# Substitutions in an antibody Fv against a helix-turn-helix protein

The starting design is an antibody Fv whose loops rest against a helix-turn-helix protein from Betaproteobacteria.

Target sequence: MTPLRIARKQKNLTQKALAQVVGVSQAHISMVESGSERASAQLAEKLVEVIGRKLITEEQVLYPERYQND

Starting design: VH: EVQLVESGGGLVQPGGSLRLSCAASGFTFSDYDMNWVRQAPGKGLEWVSYIQDSGLLIYYADSVKGRFTISRDNAKNSLYLQMNSLRAEDTAVYYCARFQPVSVGGTKYSVMAYWGQGTLVTVSS VL: DIVMTQSPLSLPVTPGEPASISCRSSQSLLESDGDNMLDWYLQKPGQSPQLLIYLASNRASGVPDRFSGSGSGTDFTLKISRVEAEDVGVYYCMQNYELYTFGQGTRLEIK

Predicted starting complex, target first:
């Protein structure tokens, strides 16, 4: 579980709904969540704004591999 | 103890306005997303509006868009619903409900686990 | 918009017997990572709603194990294995896939 996926699910957002709000494809959210692609700095900032800094940081979006043991 | 207490209900004429409040206590209000849910007399539940803990994301049911405004004041532990252009079909008991995170297989999901007692709004000539 | 349809709308039950309530959605509630975005609520007479089941099959804290939820996609079921007098009330399913929509409710009564 990446930090982004945990935070998204706590907000009751589907990948599709989150993608719509931040203006990317659902497939792109899926790949960022799985670690298959790295989010841009712009996307990470938008994701943190939408989900909330209490649940996720830009570092957690950009570098999920640093948090996988949790 | 988590408490949610709605107030501000009453009798109002069609086209009128009313402001509901929900006073929260027993928890850190600013950490939780909130909802308004209503129930017309003898009828089922209808979700009305949602506001994120930060206030950034706000959603409305189609039946109330453009007429109702949800807001919160985290410093006062209060949730509000400003209702304008009221119609007879808005007659209902209005509940505030708090989302509660629950753990599911190493992730989380939010559920409406805490509800107030409701406040009655009657829209009638 | 997702439409939630419950059946039956009224369910008289003899105490000690099982009860089953159906909930159908107009579109799949199965989220891309495998969760069914459906919750069940009970409203007892004169009370506010209370959560029973979340994500189709998980019992909320304090809910007796005689309550169980099942189903996936568009078809969901709430079962009470042995109805007790305290189970009287109106049962609502609610989708959480796209905003929030309640079913019309199923009134469970003791006959």
């Amino acid at each position: 579980m990446t930090p982004l996926r945990i935070a998204r699910k706590q907000k009751n957002l589907t990948q599709k709904a989150l993608a719509q709000v931040v203006g990317v494809s659902q497939a792109h959210i899926s790949m960022v969540e799985s670690g298959s692609e790295r989010a841009s700095a712009q996307l990470a900032e938008k994701l943190v704004e939408v989900i909330g800094r209490k649940l996720i940081t830009e570092e957690q979006v950009l570098y999920p591999e640093r948090y996988q043991n949790d | 103890e988590v408490q949610l207490v709605e107030s501000g209900g009453g009798l109002v004429q069609p086209g009128g306005s009313l402001r509901l409040s929900c006073a929260a206590s027993g928890f850190t209000f600013s950490d939780y997303d909130m909802n308004w849910v209503r129930q017309a007399p003898g009828k089922g539940l209808e979700w009305v509006s949602y506001i994120q803990d930060s206030g950034l994301l706000i959603y409305y049911a189609d039946s109330v868009k453009g007429r109702f405004t949800i807001s919160r004041d985290n410093a006062k532990n209060s949730l509000y619903l400003q209702m304008n252009s009221l119609r007879a079909e808005d007659t209902a008991v209005y509940y505030c409900a708090r989302f509660q995170p629950v753990s599911v297989g190493g992730t989380k999901y939010s559920v409406m686990a805490y509800w107030g007692q409701g406040t009655l709004v009657t829209v009638s000539s | 918009d997702i439409v939630m349809t419950q059946s039956p709308l009224s369910l008289p039950v003899t105490p000690g017997e099982p009860a089953s309530i159906s909930c159908r959605s107009s579109q799949s509630l199965l989220e891309s990572d495998g969760d069914n975005m459906l919750d069940w609520y009970l409203q007892k007479p004169g009370q506010s709603p209370q959560l029973l089941i979340y994500l189709a099959s998980n019992r909320a804290s304090g809910v007796p194990d005689r309550f169980s939820g099942s189903g996936s996609g568009t078809d969901f079921t709430l079962k009470i294995s042995r109805v007790e007098a305290e189970d009287v009330g109106v049962y609502y399913c609610m989708q959480n896939y796209e905003l929030y929509t309640f079913g019309q409710g199923t009134r469970l009564e003791i006959k």

H: and L: mark the binder's heavy and light chains, each numbered sequentially; residues without a prefix belong to the target. All structures are modelled, and all effects on binding are computed from them rather than measured.

The acidic L:Glu31, L:Asp33 and L:Asp35 face a basic patch made of Arg5, Arg8 and Lys9. CDR-H3 runs along Lys9, Gln10 and Asn12, while CDR-H2 meets a helix end at Glu49 to Ile51. H:Asp31 pairs with Lys54, and both H:Asp33 and H:Asp53 pair with Lys11.

## Variant 1: H:p.Gln52Ser and H:p.Leu56Ile

Q: H:Gln52 hydrogen-bonds to the backbone of Val50 and Ile51, and H:Leu56 rests on Glu49. What do serine and isoleucine do here?

A: Predicted binding is improved, and both substitutions are kept. H:Ser52 only grazes Lys11, H:Ile56 stays on Glu49, and H:Leu57 gains contact with Val21. Better loop packing may outweigh the lost hydrogen bonds.

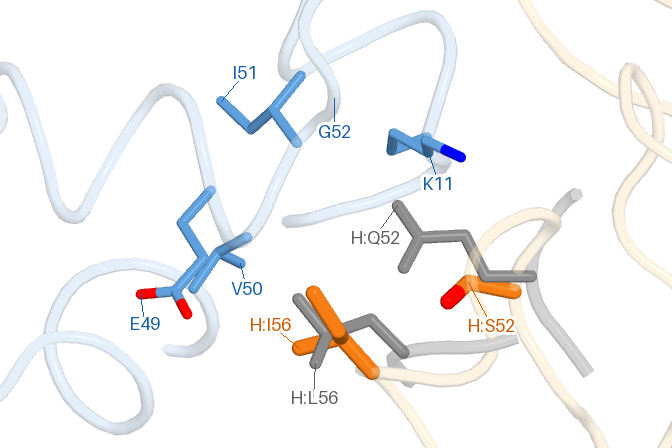
H:p.Gln52Ser and H:p.Leu56Ile near Lys11, Glu49 and Val50, with old side chains gray, new ones orange and target residues blue. Throughout, dashed lines are the polar contacts of just the one model drawn; a bond that most other predictions lack is treated as absent in the text.

## Variant 2: H:p.Asp53Tyr and L:p.Ser32Ile

Q: H:Asp53 forms a salt bridge with Lys11, and L:Ser32 now only brushes Gln15. How do tyrosine and isoleucine compare?

A: Predicted affinity increases, making this the best design so far. H:Tyr53 lies against Gly52 and Lys54 and hydrogen-bonds to the backbone of Arg53 and Lys54. L:Ile32 makes little contact, and the light chain's salt bridges to Arg8 disappear. The new hold on the target loop may explain the gain, though neither substitution is tested alone.

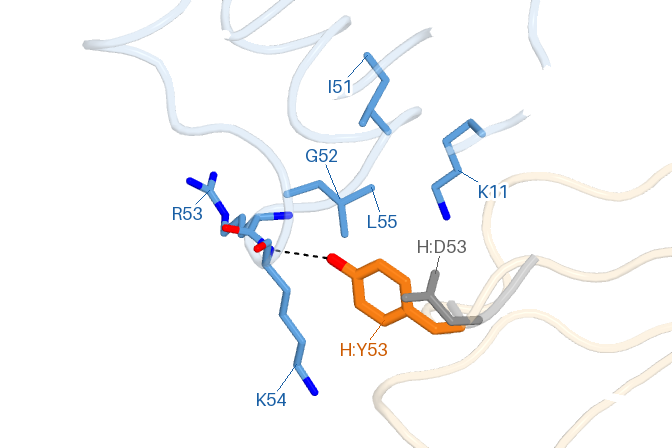
H:p.Asp53Tyr with Lys11, Gly52, Arg53 and Lys54.

## Variant 3: H:p.Ser110Gly and L:p.Asp35Gly

Q: H:Ser110 hydrogen-bonds with Gln10 and Asn12, and L:Asp35 pairs with Lys9. What if both become glycine?

A: The variant scores far below the best design so far and has no reliable modelled placement. Glycine removes a hydroxyl and a charge, and may also loosen both loops.

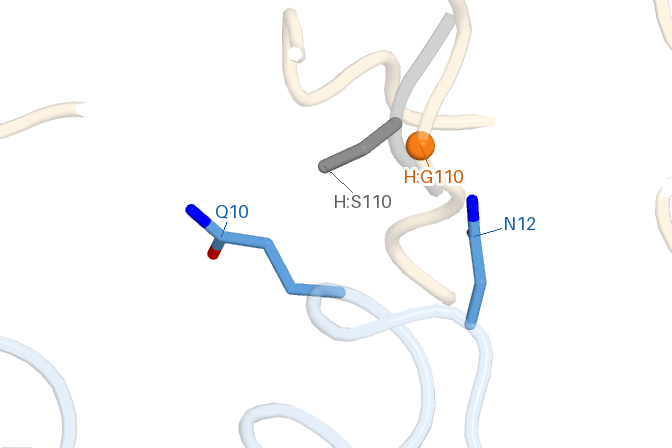
H:p.Ser110Gly beside Gln10 and Asn12, overlaid on the earlier pose.

## Variant 4: H:p.Leu57Ile and L:p.Tyr100Phe

Q: H:Leu57 touches Val21 and Val50, and L:Tyr100 hydrogen-bonds to Asn12. What follows from moving a branch and removing a hydroxyl?

A: The predicted effect is strongly negative. H:Ile57 keeps only Val50, L:Phe100 has no steady contact, and H:Lys108 loses its backbone bond to Gln10. Contacts gained elsewhere, including a salt bridge to Arg8, apparently fail to compensate.

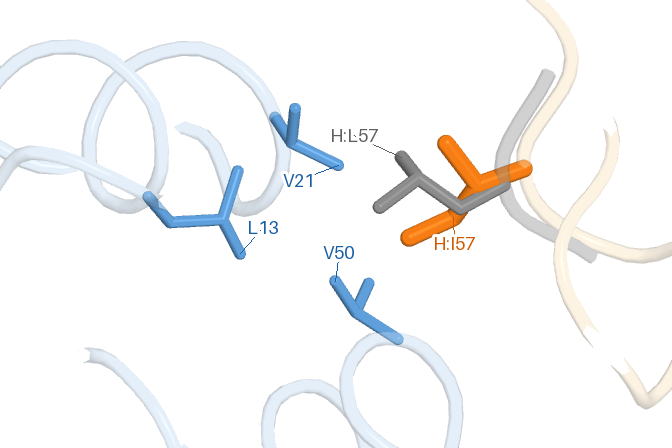
H:p.Leu57Ile among Leu13, Val21 and Val50.

## Variant 5: L:p.Glu31Trp and L:p.Asp33Tyr

Q: L:Glu31 pairs with Lys9, and L:Asp33 with Arg5 and Lys9. How do aromatic rings fare in their place?

A: Predicted binding is greatly reduced, and the Fv's position becomes uncertain. Bulky neutral rings probably cannot replace salt bridges at this basic patch.

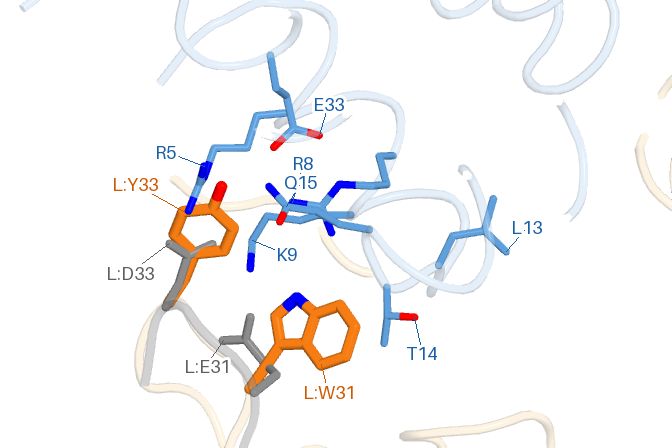
L:p.Glu31Trp and L:p.Asp33Tyr near Arg5, Arg8 and Lys9, overlaid on the earlier pose.

## Variant 6: H:p.Tyr53Phe and L:p.Asp33Glu

Q: H:Tyr53 bonds to the backbone of Arg53 and Lys54, and L:Asp33 pairs with Arg5 and Lys9. What happens with their close chemical relatives?

A: Predicted affinity decreases sharply. H:Phe53 still lies against the loop but lacks the hydroxyl for those bonds. L:Glu33 keeps its salt bridges and adds Arg8, yet approaches the target's own Glu33. Hydrogen bonds to Gln10 and Asn12 also go. Lost bonds and charge repulsion could both contribute.

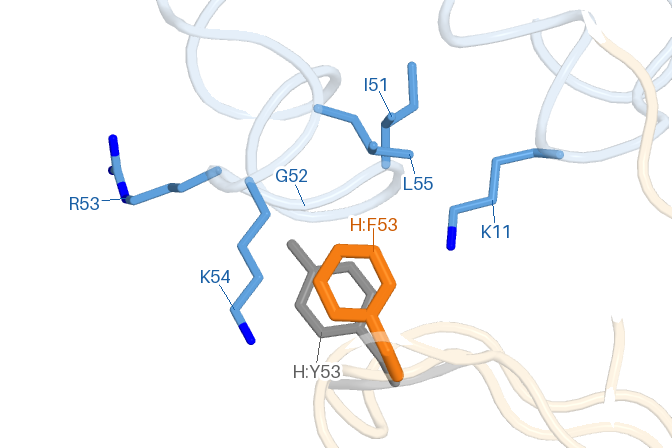
H:p.Tyr53Phe against Gly52, Arg53, Lys54 and Leu55.

## Variant 7: H:p.Lys108Met and L:p.Asp35Tyr

Q: H:Lys108 lies on Gln10, their backbones hydrogen-bonded, and L:Asp35 pairs with Lys9. What do two uncharged replacements do?

A: The predicted effect is large and negative, with no dependable pose to inspect. Methionine can in principle keep a backbone bond, so losing the acid beside Lys9 is a plausible, unproven cause.

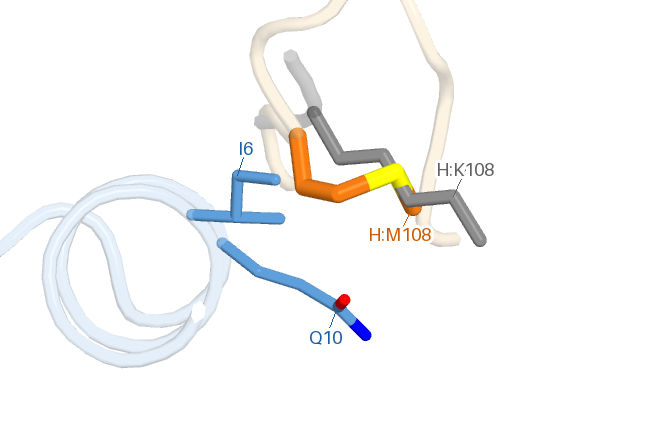
H:p.Lys108Met near Ile6 and Gln10, overlaid on the earlier pose.

## Variant 8: H:p.Tyr109Trp and L:p.Glu31Trp

Q: H:Tyr109 leans on Lys9 and hydrogen-bonds to it, while L:Glu31 pairs with its charge. What if both become tryptophan?

A: This pair scores far below the best design so far. The modelled complex is unreliable, but two large rings might crowd Lys9 while depriving it of polar partners.

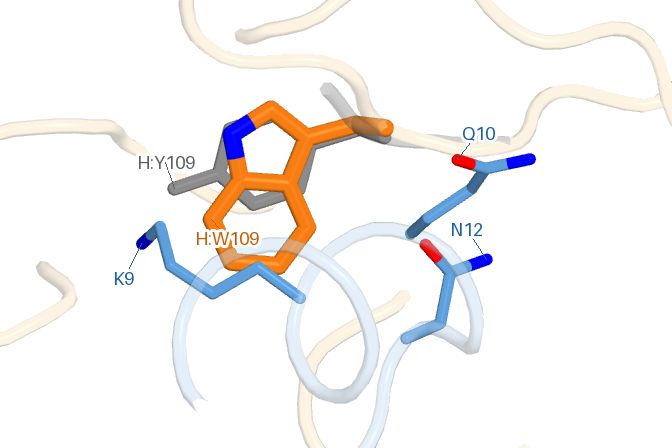
H:p.Tyr109Trp near Lys9, Gln10 and Asn12, overlaid on the earlier pose.

## Variant 9: H:p.Asp31Tyr and L:p.Asp35Glu

Q: H:Asp31 forms a salt bridge with Lys54, as L:Asp35 does with Lys9. How do a ring and a longer acid compare?

A: Predicted binding is much reduced, and no clear pose emerges. Tyrosine cannot balance the charge of Lys54, and glutamate may be too long to fit beside Lys9.

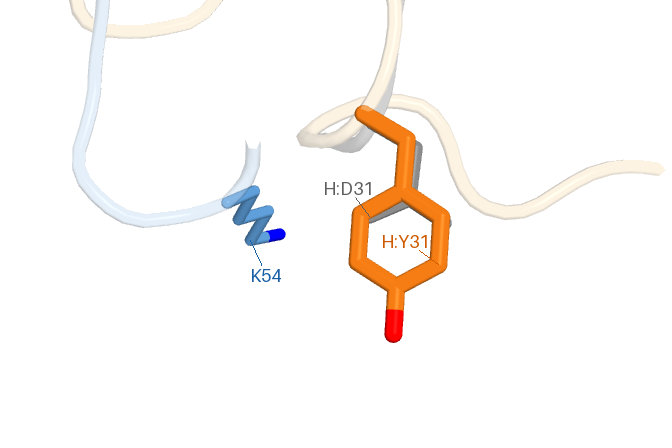
H:p.Asp31Tyr beside Lys54, overlaid on the earlier pose.

## Variant 10: H:p.Tyr53Ser and H:p.Ser110Thr

Q: H:Tyr53 holds the loop from Gly52 to Lys54, and H:Ser110 bonds with Gln10 and Asn12. What if the first shrinks and the second gains a methyl group?

A: Predicted affinity decreases steeply. H:Ser53 merely brushes Lys11, H:Ser30 loses its bond to Lys54, and H:Pro101 leaves Gln10. H:Thr110 keeps serine's bonds and adds contacts, so the missing tyrosine seems the likelier cause.

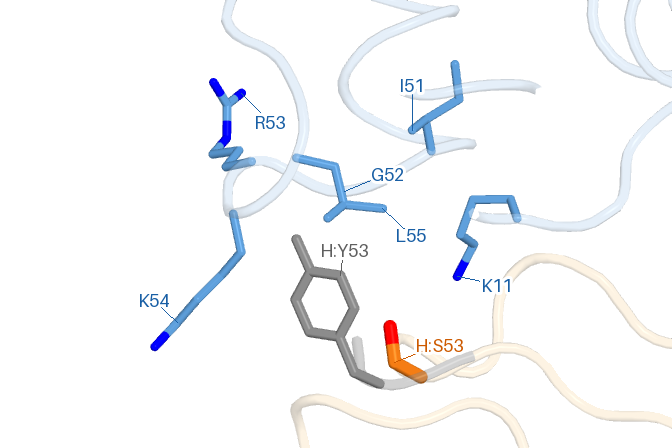
H:p.Tyr53Ser with Lys11, Gly52, Arg53 and Lys54.

## Variant 11: H:p.Tyr109Lys and L:p.Tyr100Ser

Q: H:Tyr109 engages Lys9, and L:Tyr100 hydrogen-bonds to Asn12. What comes of lysine and serine at these positions?

A: The predicted effect is strongly negative, and the contacts cannot be read with confidence. Lysine may repel Lys9, and serine is probably too short to reach Asn12.

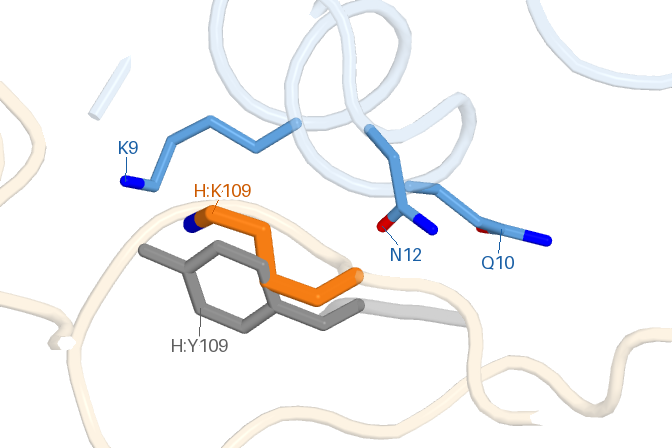
H:p.Tyr109Lys near Lys9, Gln10 and Asn12, overlaid on the earlier pose.

## Variant 12: H:p.Ser52Tyr and H:p.Tyr53Ser

Q: H:Ser52 grazes Lys11, while H:Tyr53 sits on Gly52 and Lys54. What if they trade places?

A: The swap scores far below the best design so far. H:Tyr52 meets Lys11 and Leu13, H:Ser53 hardly reaches the target, and H:Ser30 loses its bond to Lys54. The ring's value seems to depend on which surface it reaches.

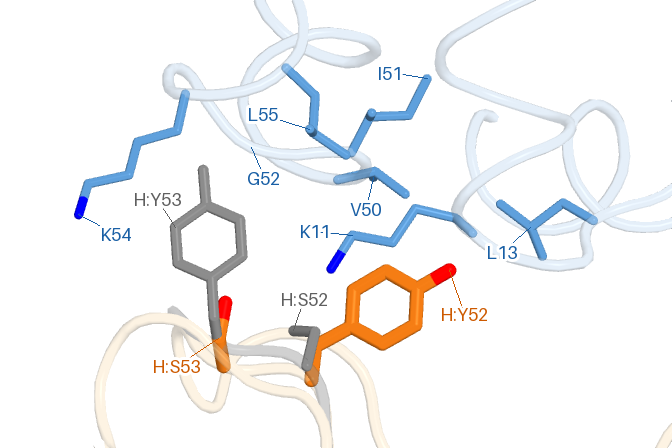
H:p.Ser52Tyr and H:p.Tyr53Ser with Lys11, Leu13, Gly52 and Lys54.

## Variant 13: H:p.Tyr53Ser and H:p.Ser110Val

Q: H:Tyr53 bonds to the backbone of Arg53 and Lys54, and H:Ser110 to that of Gln10. How do serine and valine fare?

A: Predicted binding is greatly reduced, with no trustworthy pose. Serine probably falls short of the target loop, and valine has no hydroxyl to offer Gln10.

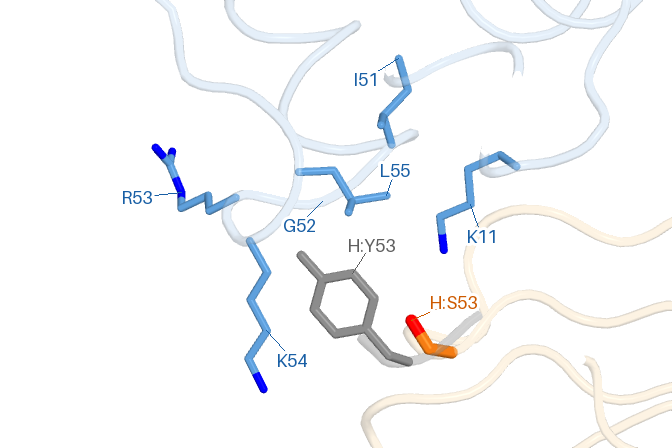
H:p.Tyr53Ser near Lys11 and the stretch from Ile51 to Leu55.

## Variant 14: H:p.Tyr59Phe and L:p.Tyr97Leu

Q: H:Tyr59 lightly touches Leu13 and Val21, and L:Tyr97 rests on Thr14. What do less polar side chains do?

A: The predicted effect is positive, and this becomes the best design so far. H:Phe59 settles against Leu13 and Val21, and L:Leu97 keeps Thr14. L:Asp33 loses its packing against Lys9 but retains the salt bridge. A ring without a hydroxyl may suit the hydrophobic patch, although either substitution could supply the gain.

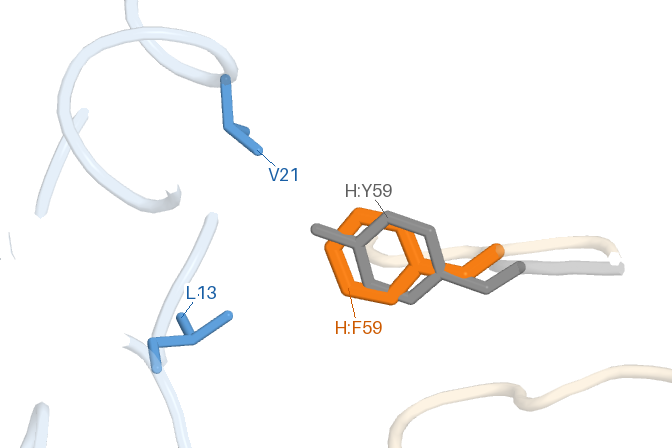
H:p.Tyr59Phe beside Leu13 and Val21.

## Variant 15: H:p.Phe99Ile and L:p.Asp33Ser

Q: H:Phe99 skims Asn12, while L:Asp33 touches Met1 and pairs with Arg5 and Lys9. What happens when both get smaller?

A: Predicted affinity decreases greatly, leaving the pose uncertain. Serine cannot form the salt bridges, and removing the phenylalanine might alter the shape of CDR-H3.

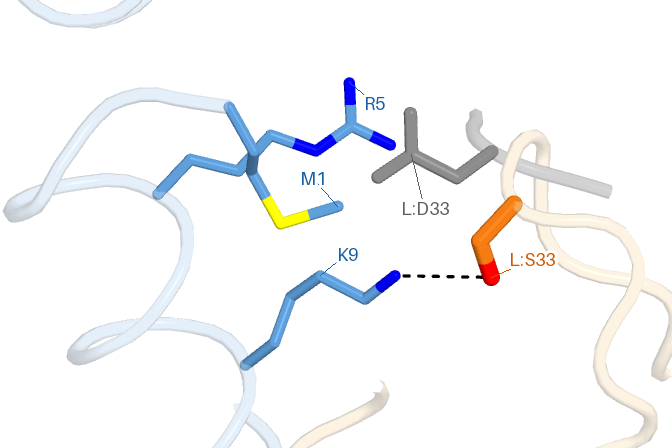
L:p.Asp33Ser with Met1, Arg5 and Lys9.

## Variant 16: H:p.Asp31Lys and H:p.Tyr53Arg

Q: H:Asp31 pairs with Lys54, and H:Tyr53 holds the same target loop. What is the effect of two positive side chains?

A: The variant scores far below the best design so far and cannot be placed reliably. Repulsion from Lys11, Arg53 or Lys54 probably compounds the loss of the acid and the ring.

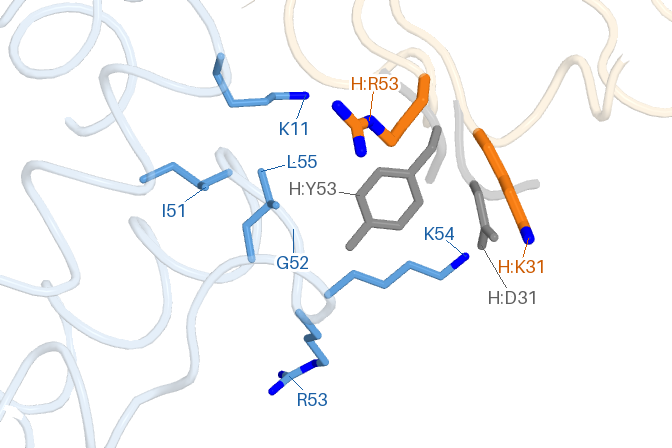
H:p.Asp31Lys and H:p.Tyr53Arg near Lys11, Arg53 and Lys54.

## Variant 17: H:p.Lys108Glu and L:p.Leu97Tyr

Q: H:Lys108 lies on Gln10 and bonds to its backbone, and L:Leu97 touches Thr14. What follows from a charge reversal and a return to tyrosine?

A: Predicted binding is sharply reduced. Both residues still touch their partners, but the backbone bond goes, H:Pro101 leaves Gln10 and H:Tyr109 releases Lys9. Although L:Glu31 regains Arg8, a shift in CDR-H3 may cost more.

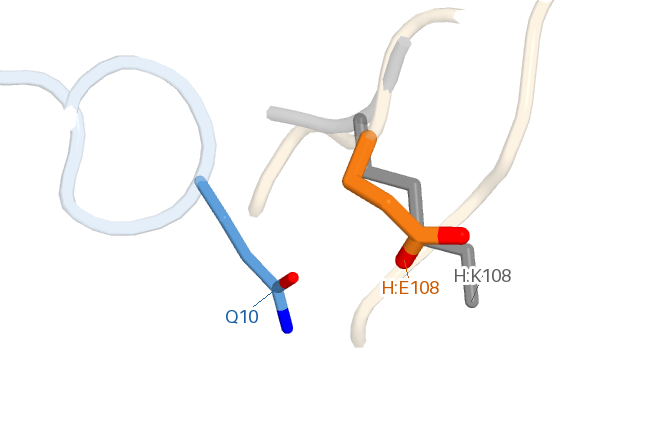
H:p.Lys108Glu beside Gln10.

## Variant 18: H:p.Tyr53Asp and H:p.Ile56Leu

Q: H:Tyr53 engages Gly52 to Lys54, and H:Ile56 rests on Glu49. What if both revert to their starting residues?

A: The predicted effect is negative, though milder than the other losses. H:Leu56 keeps Glu49, and H:Asp53 trades the loop contacts for a salt bridge with Lys11, which may partly compensate.

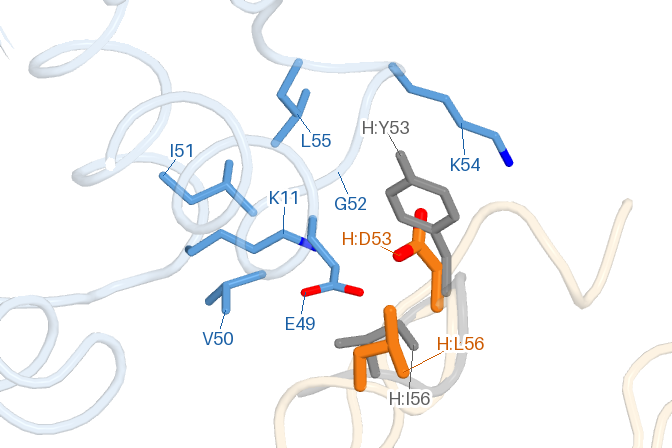
H:p.Tyr53Asp and H:p.Ile56Leu with Lys11, Glu49, Gly52 and Lys54.

## The final design and what this target favors

Variant 14 is the best overall. It carries H:p.Gln52Ser, H:p.Asp53Tyr, H:p.Leu56Ile, H:p.Tyr59Phe, L:p.Ser32Ile and L:p.Tyr97Leu, and it scores far above the start, with a confidently predicted interface.

Final design: VH: EVQLVESGGGLVQPGGSLRLSCAASGFTFSDYDMNWVRQAPGKGLEWVSYISYSGILIFYADSVKGRFTISRDNAKNSLYLQMNSLRAEDTAVYYCARFQPVSVGGTKYSVMAYWGQGTLVTVSS VL: DIVMTQSPLSLPVTPGEPASISCRSSQSLLEIDGDNMLDWYLQKPGQSPQLLIYLASNRASGVPDRFSGSGSGTDFTLKISRVEAEDVGVYYCMQNLELYTFGQGTRLEIK

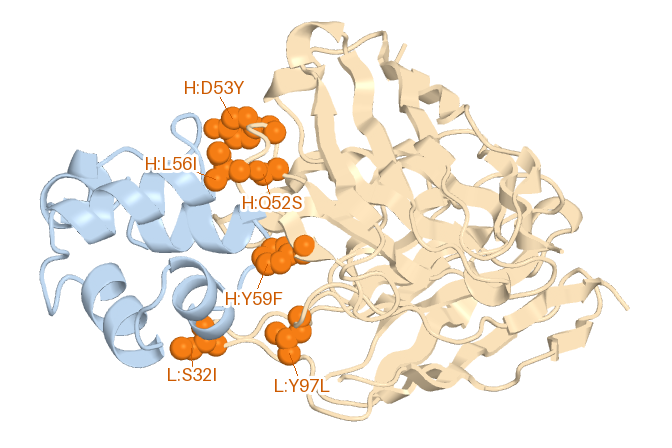
The final complex, with the target pale blue, the binder pale orange and side chains that differ from the start as orange spheres.

Because substitutions come in pairs, preferences at single positions are inferences. The predictions favor acids facing the target's basic residues: L:Glu31, L:Asp33 and L:Asp35 around Arg5 and Lys9, and H:Asp31 at Lys54. H:Asp33, never varied, pairs with Lys11.

They also favor H:Tyr53, whose ring and hydroxyl both engage the loop from Gly52 to Lys54, and hydrophobic H:Leu57 and H:Phe59 against Leu13, Val21 and Val50. Along Lys9, Gln10 and Asn12, they favor keeping the hydroxyls of H:Tyr109, H:Ser110 and L:Tyr100 and the backbone bond of H:Lys108.

The predictions disfavor removing those acids or hydroxyls, placing positive charge beside the target's lysines, and putting an acid in place of H:Lys108. Even lengthening L:Asp33 or L:Asp35 to glutamate accompanies large predicted losses, suggesting that reach matters here as well as charge.